The binder covers a surface of the MoaD/ThiS family protein from Gammaproteobacteria bacterium where nonpolar strand residues lie among polar and charged loops, next to the target's C-terminal tail. It is a helical minibinder of 87 residues and meets this surface with its second and third helices.

Target sequence: MQVAVTGLLCTAVNGAASINIEADTIRELLRKLVERYPKFEPLLDAGVAVVINGEIFRDNWSEPIPAGAEVVLMPRIQGG

Starting binder sequence: PSELVRRFERELEEAVREARRIGDREEGYRAVLRTAERIKDRIREAHEESEDPRERRLLARLQDRALDIYARHHRKLWEYRQRLAAQ

The two are predicted to dock like this:
Amino acid sequence: MQVAVTGLLCTAVNGAASINIEADTIRELLRKLVERYPKFEPLLDAGVAVVINGEIFRDNWSEPIPAGAEVVLMPRIQGG
Amino acid sequence: PSELVRRFERELEEAVREARRIGDREEGYRAVLRTAERIKDRIREAHEESEDPRERRLLARLQDRALDIYARHHRKLWEYRQRLAAQ
């Protein structure tokens, strides 16, 4: 599955606009991202939002990812 | 509220209005996605530079609005492409 990475998050993947990764839930996706790209860990701790087929998720990491989904990761300011 | 927060608000609102003027369903959605993505990054940069706690809270809330606008128009684009694939 192609995952688009936006803004500050691109620095963790050496400037790539998207990456190919397989995951069944948001939690699995984020875990695999950190395993592949360790620089993601502090960026995820700072805050992210995950958009799946136009639905935004800010905290429900057990959410399933449908097959063929369009996924976008965006940095998010926490504490607001 | 700072003039900076109002400026970002105006830019975001103008992008949505321009998409409606374009009238092209796909082109308009893509224009909002590009603008919301750019504005959310500018808001984050301003938030990092601000020393005023009130301004920082307003910037954080405005960024959340930009993320919601992004998601809504991403959904509209996704639905449009699904309809095309079904025909």

Every structure here, and every gain, loss or lack of change, is a computational estimate rather than a measurement. Each trial makes one or more swaps in the reference, the best design up to that point, and is compared with it. Swaps always name binder residues.

## Trial 1: positions 47, 63 and 75

What does H47→Y + Q63→Y + R75→K do? H47 and Q63 touch target I77, with Q63 also bonding to its backbone and contacting R76. R75 lies against target G54 and hydrogen-bonds to the N53 backbone.

The set is expected to reduce affinity greatly. Y47 still meets I77, but Y63 bonds to the P75 backbone instead, and K75 loses the N53 bond. Disturbed backbone bonding may be responsible, though no swap can be singled out.

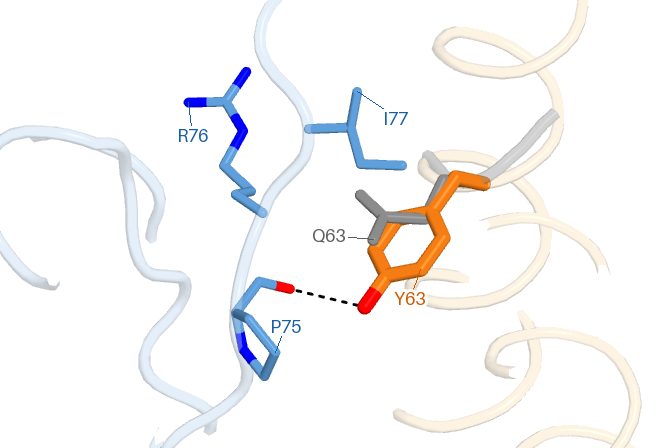
Q63→Y beside target P75, R76 and I77, with the old side chain gray, the new one orange and target residues blue. Here and below, any dashes link polar atoms that lie close in one sampled model; the text follows the consensus of the predictions, so the two can differ.

## Trial 2: position 81

How does R81→Y fare, given that this arginine, late in helix 3, forms a salt bridge with target E70?

The swap is expected to reduce affinity. Y81 makes no lasting contact with the target, probably because a neutral ring cannot replace the charge pairing.

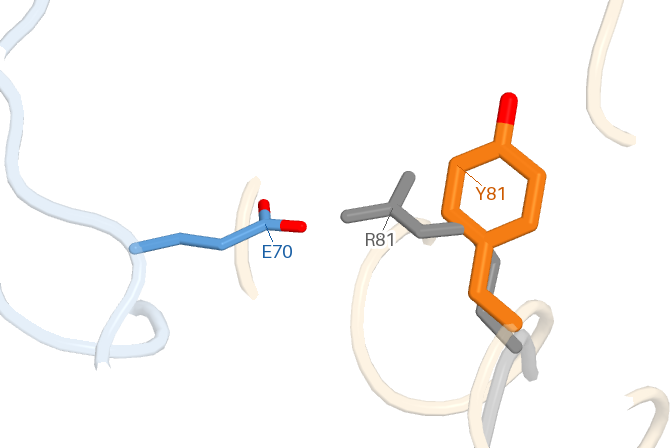
R81→Y with target E70.

## Trial 3: position 62

What follows from L62→V, at a helix 3 position that has no regular contact with the target?

Predicted affinity falls. V62 also stays clear of the target, so contacts offer no explanation. Valine suits helices less well than leucine, which might unsettle the binder itself.

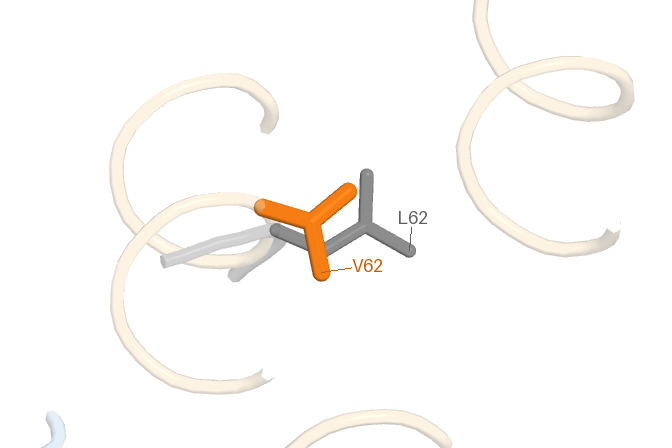
L62→V, with no target residue near enough to draw.

## Trial 4: positions 70 and 74

What comes of Y70→F + H74→K in helix 3? Y70 rests on target V72 and M74, while H74 touches V72 and hydrogen-bonds to the G54 backbone.

The pair is expected to enhance affinity and becomes the reference. F70 keeps both nonpolar partners, and K74 lies against G54 without the hydrogen bond. Shedding a hydroxyl may suit this greasy patch, and lysine may suit the nearby acidic target E70, but the effects cannot be separated.

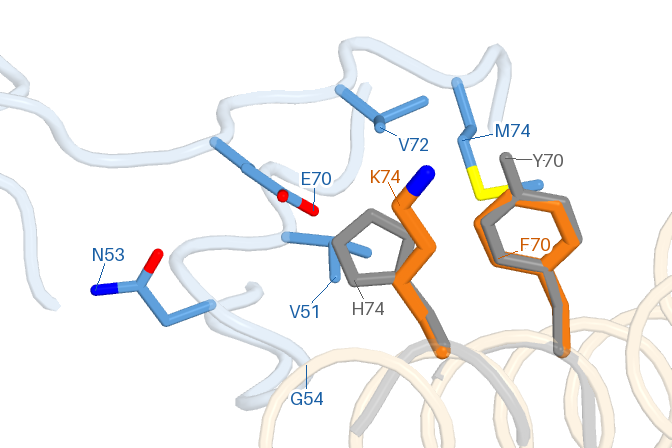
Y70→F + H74→K among target V51, N53, G54, E70, V72 and M74.

## Trial 5: positions 63 and 68

What happens with Q63→Y + D68→Q, when Q63 holds target R76 and I77 and D68 forms a salt bridge with target R58?

A large drop in affinity is expected. Y63 again bonds to the P75 backbone, and Q68 only grazes I56 and R58. Binder D64 and L67 also lose their hold on R76. Weaker pairing with the target's arginines is a plausible cause.

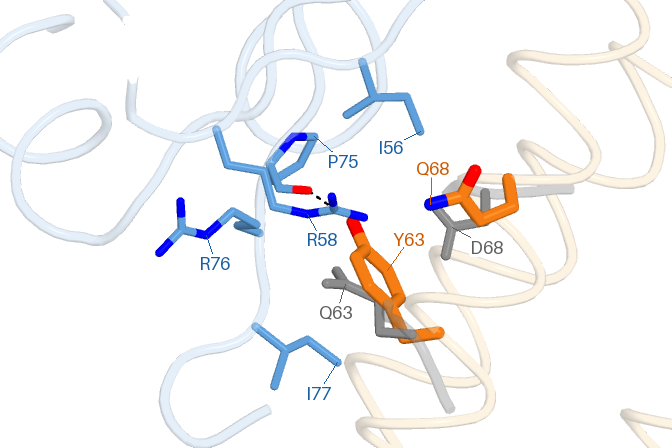
Q63→Y + D68→Q near target I56, R58, P75, R76 and I77.

## Trial 6: positions 44 and 63

How does the design respond to R44→W + Q63→R? R44, in helix 2, leans on target L8, and Q63 bonds to the target's tail at I77.

These swaps are expected to reduce affinity sharply. The binder cannot be placed reliably, so new contacts are unknown. Tryptophan may be too bulky, or arginine may be repelled by target R76.

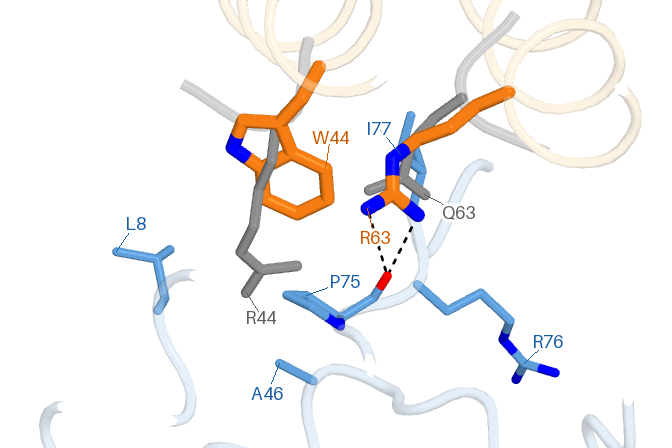
R44→W + Q63→R near target L8, P75, R76 and I77.

## Trial 7: position 75

What is the effect of R75→W, where the arginine touches target G54 and bonds to the N53 backbone?

Affinity is expected to be much lower. W75 lies against both residues without that bond, and binder E37, K40 and F70 lose their packing with target T6, M74 and V72 respectively. Although some new contacts form, the rigid ring seems to shift the binder's seating.

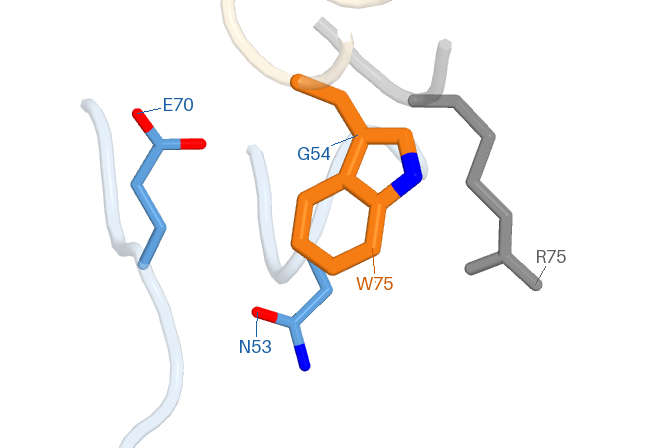
R75→W with target N53, G54 and E70.

## Trial 8: positions 25, 47 and 78

Where does R25→S + H47→Y + W78→R lead? R25 sits in a loop off the interface, H47 touches target I77, and W78 covers target N53 and E70, hydrogen-bonding to N53.

The combination is expected to enhance affinity, and all three swaps carry forward. S25 remains off the interface, Y47 meets I77, R78 touches N53, and binder K40 gains contact with target P75. Tyrosine may cover I77 better and arginine may suit the polar edge, but neither is tested alone.

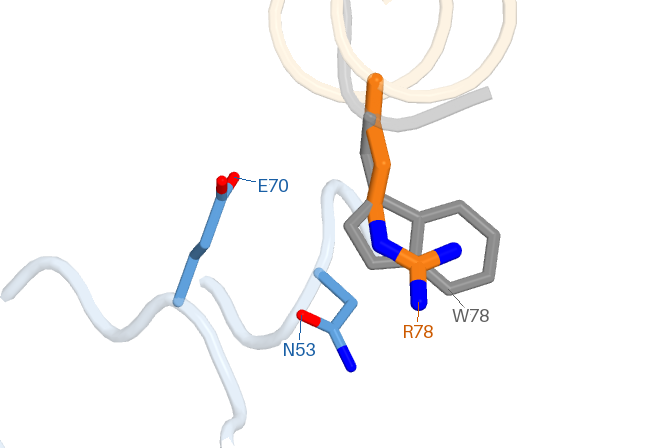
W78→R beside target N53 and E70.

## Trial 9: positions 40, 68 and 75

What results from K40→L + D68→L + R75→L? K40 hydrogen-bonds to target T6 and lies across M74 and P75, D68 pairs with target R58, and R75 touches target G54.

The expected result is a steep loss of affinity. L40 keeps only M74, L68 meets I56, and L75 hardly reaches the loop. The new nonpolar contacts apparently cannot repay the lost hydrogen bond and salt bridge.

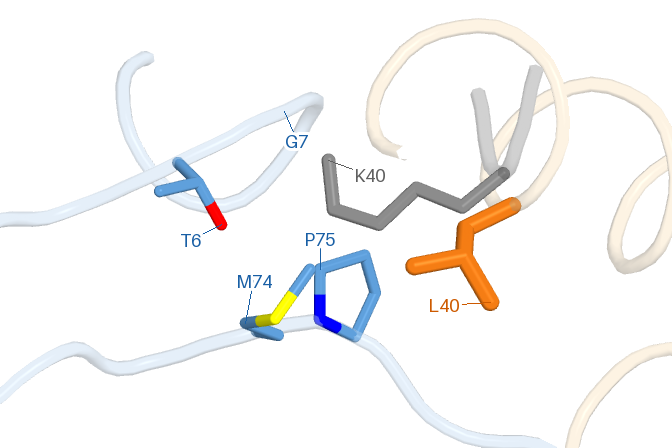
K40→L with target T6, G7, M74 and P75.

## Trial 10: positions 40, 60 and 63

How does K40→D + A60→L + Q63→F turn out? K40 spans target T6, M74 and P75, while A60 and Q63 both contact target I77.

Together they are expected to reduce affinity heavily, and the predicted arrangement is too uncertain to read. Aspartate lacks lysine's reach, leucine may crowd I77, and phenylalanine has no side-chain hydrogen bond to offer. Any of these could contribute.

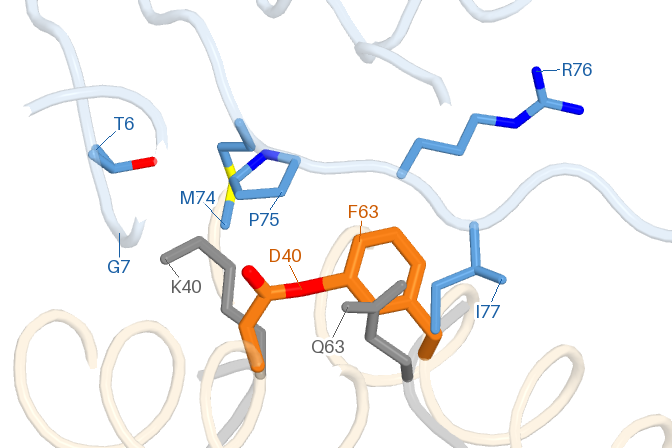
K40→D + Q63→F near target T6, G7, M74, P75, R76 and I77.

## Trial 11: position 63

What does Q63→Y do alone, replacing the glutamine that touches target R76 and bonds to the I77 backbone?

On its own it is expected to reduce affinity. Y63 contacts P75, R76 and I77 but moves its bond to the P75 backbone. Binder R44 gains a bond to the R76 backbone, while K40 loses T6 and P75. The ring probably displaces the tail, and may account for part of the losses in trials 1 and 5.

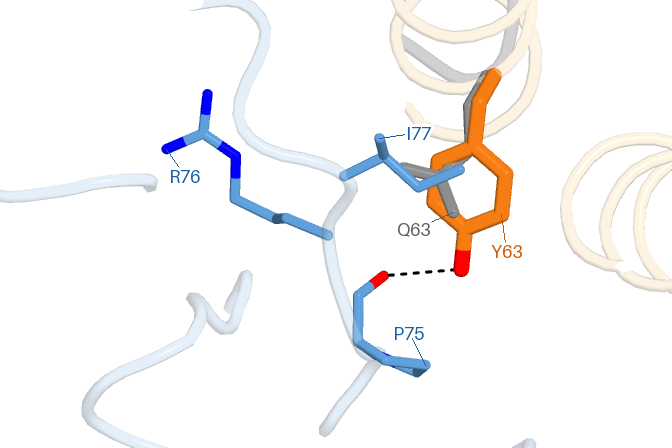
Q63→Y against target P75, R76 and I77.

## Trial 12: position 68

What follows from D68→W, at the helix 3 aspartate that pairs with target R58?

Expected affinity drops a long way, and no dependable binding arrangement emerges. Tryptophan adds bulk and removes the negative charge. Glutamine and leucine here also belonged to losing designs, which suggests that the salt bridge matters.

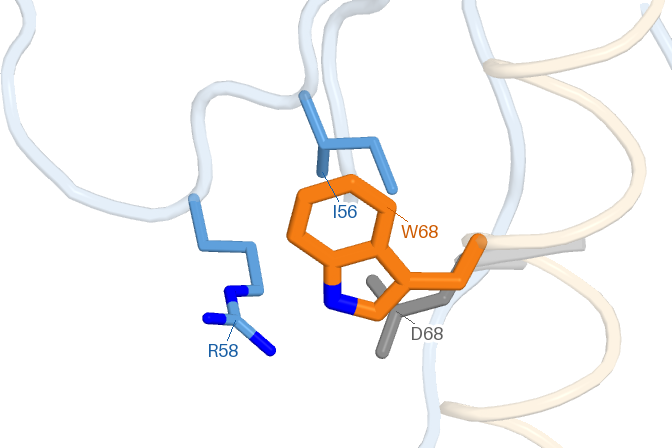
D68→W near target I56 and R58.

## Trial 13: position 44

How does R44→L fare, with the arginine now lying against target L8 and I77?

This swap is expected to enhance affinity, giving a new reference. L44 keeps both contacts and adds P75, and binder Q63 gains a bond to the P75 backbone while retaining I77. A medium-sized hydrophobic side chain likely fits this nonpolar cluster better than a charged one, without the bulk of tryptophan.

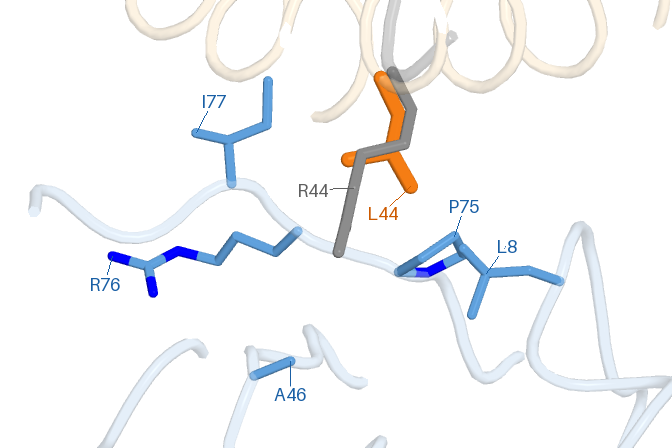
R44→L among target L8, P75, R76 and I77.

## Trial 14: positions 40 and 41

What comes of K40→I + D41→E in helix 2? K40 bonds to target T6 and covers M74 and P75, whereas D41 only brushes target G7 and P75.

Lower affinity is expected. E41 reaches G7, but I40 retains only M74, and binder Q63 loses its P75 bond. As with leucine, the nonpolar replacement gives up lysine's T6 bond, a likely cost, though E41 may share the blame.

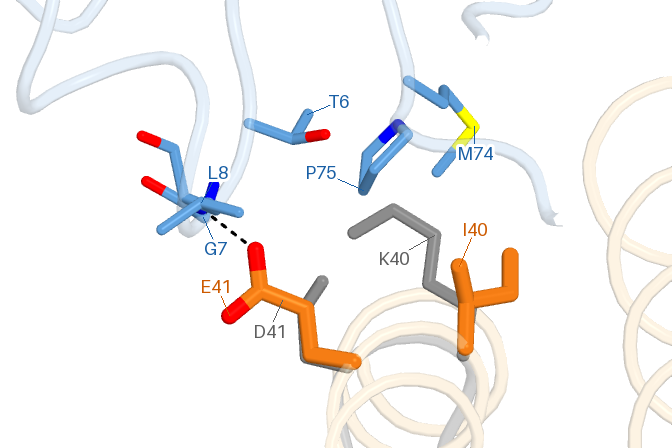
K40→I + D41→E beside target T6, G7, L8, M74 and P75.

## Trial 15: positions 60, 67 and 72

What happens with A60→F + L67→I + R72→S in helix 3? A60 touches target I77, L67 rests on target M74 and R76, and R72 skims target G54.

The trio is expected to reduce affinity. F60 adds G79 and I67 adds I56, while S72 stays marginal. However, binder L44 loses I77, A71 loses V51, and D64 loses its backbone hydrogen bond with R58. The altered shapes may disturb the surrounding fit.

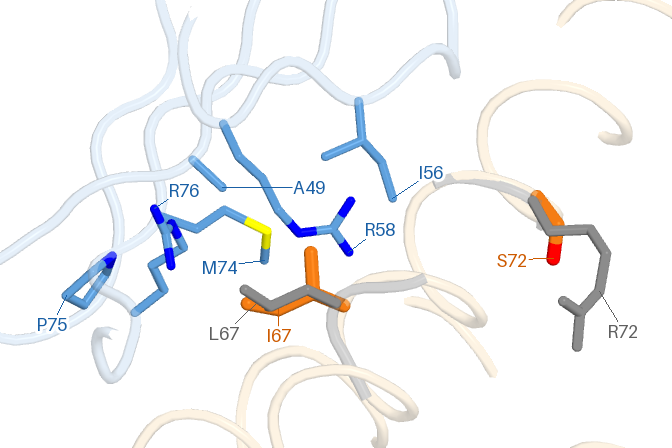
L67→I + R72→S with target A49, I56, R58, M74, P75 and R76.

## Trial 16: position 63

What is the effect of Q63→E, when the glutamine bonds to the backbones of target P75 and I77 and touches R76?

Predicted affinity declines. E63 keeps the I77 bond but loses the P75 one, and binder K40 lets go of T6. Glutamine's amide can both donate and accept hydrogen bonds, whereas charged glutamate only accepts, which probably matters against exposed backbone.

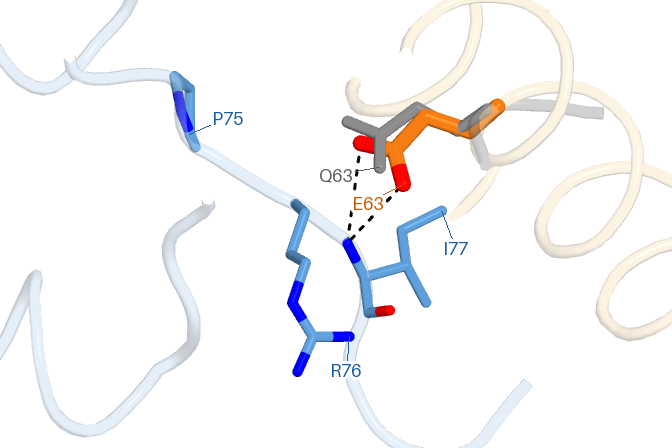
Q63→E with target P75, R76 and I77.

## Trial 17: positions 7, 41 and 74

Where does R7→L + D41→K + K74→F lead? R7, in helix 1, is off the interface, D41 lightly meets target G7 and P75, and K74 lies against target G54.

The set is expected to reduce affinity markedly. Neither L7 nor K41 holds the target, and F74 turns to E70 and V72. Binder K40 loses T6 and P75, and Q63 loses its P75 bond. A lysine at 41 might perturb K40, but the cause is unresolved.

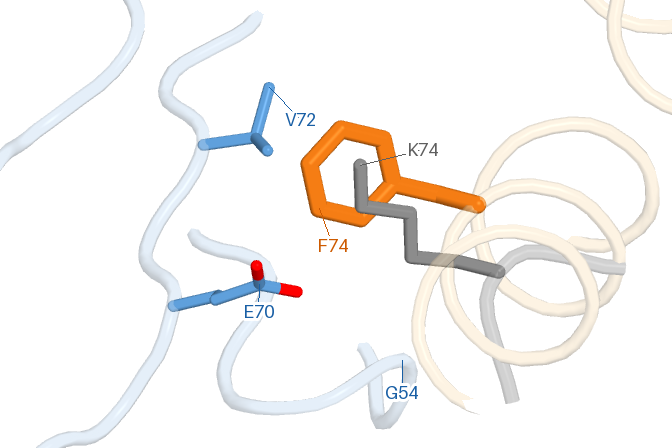
K74→F near target G54, E70 and V72.

## Trial 18: positions 48 and 71

How does E48→R + A71→F turn out? E48, in helix 2, has no regular target contact, and A71 nestles against target V51 and I56.

A large reduction in affinity is expected, with no trustworthy placement of the binder. A ring may not fit where alanine sits so close to the strands, although the charge reversal could also contribute.

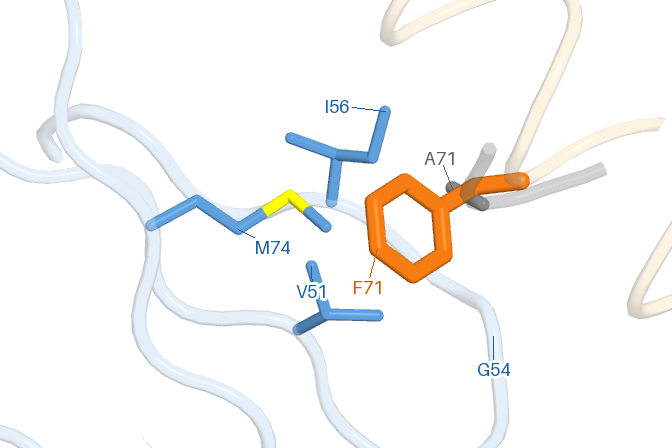
A71→F with target V51, G54, I56 and M74.

## The resulting design

The best design overall comes from trial 13 and carries R25→S + R44→L + H47→Y + Y70→F + H74→K + W78→R. Its interface is predicted with confidence, and its expected affinity is far above the starting binder's.

Final binder sequence: PSELVRRFERELEEAVREARRIGDSEEGYRAVLRTAERIKDRILEAYEESEDPRERRLLARLQDRALDIFARHKRKLREYRQRLAAQ

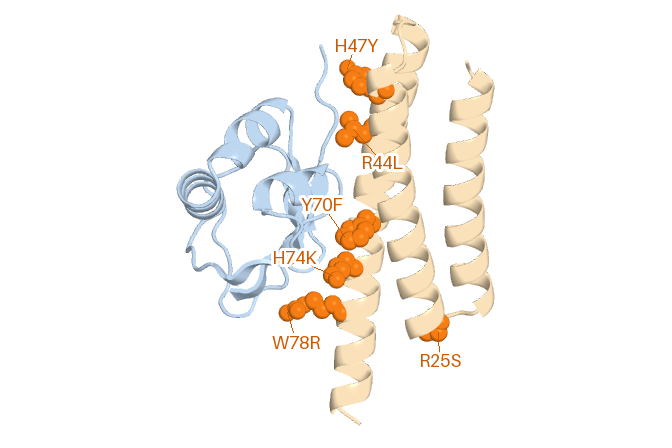
The final complex, with the target pale blue, the binder pale orange and side chains that differ from the start as orange spheres.

## What this target wants

The predictions favor a closely fitted nonpolar center. Binder L44 meets target L8, P75 and I77, and is the only gain traced to a single swap. Binder L67 and F70 cover target M74, Y47 rests on target I77, and small alanines at 60 and 71 sit against target I77 and V51/I56 respectively.

Around that center, they favor specific polar partners: binder Q63 for the tail's backbone, D64 and D68 for the target's arginines, and K40 for target T6. Long, basic side chains at binder 74, 75 and 78 line the target's N53–G54 loop. Keeping binder R81 and L62 is also favored, although neither contacts the target in the final model.

The predictions argue against tyrosine or glutamate at binder 63 and tryptophan at 68 or 75. With less certainty, because these swaps came in groups, they also discourage replacing K40, enlarging A60 or A71, and putting large rings at 44 or 74.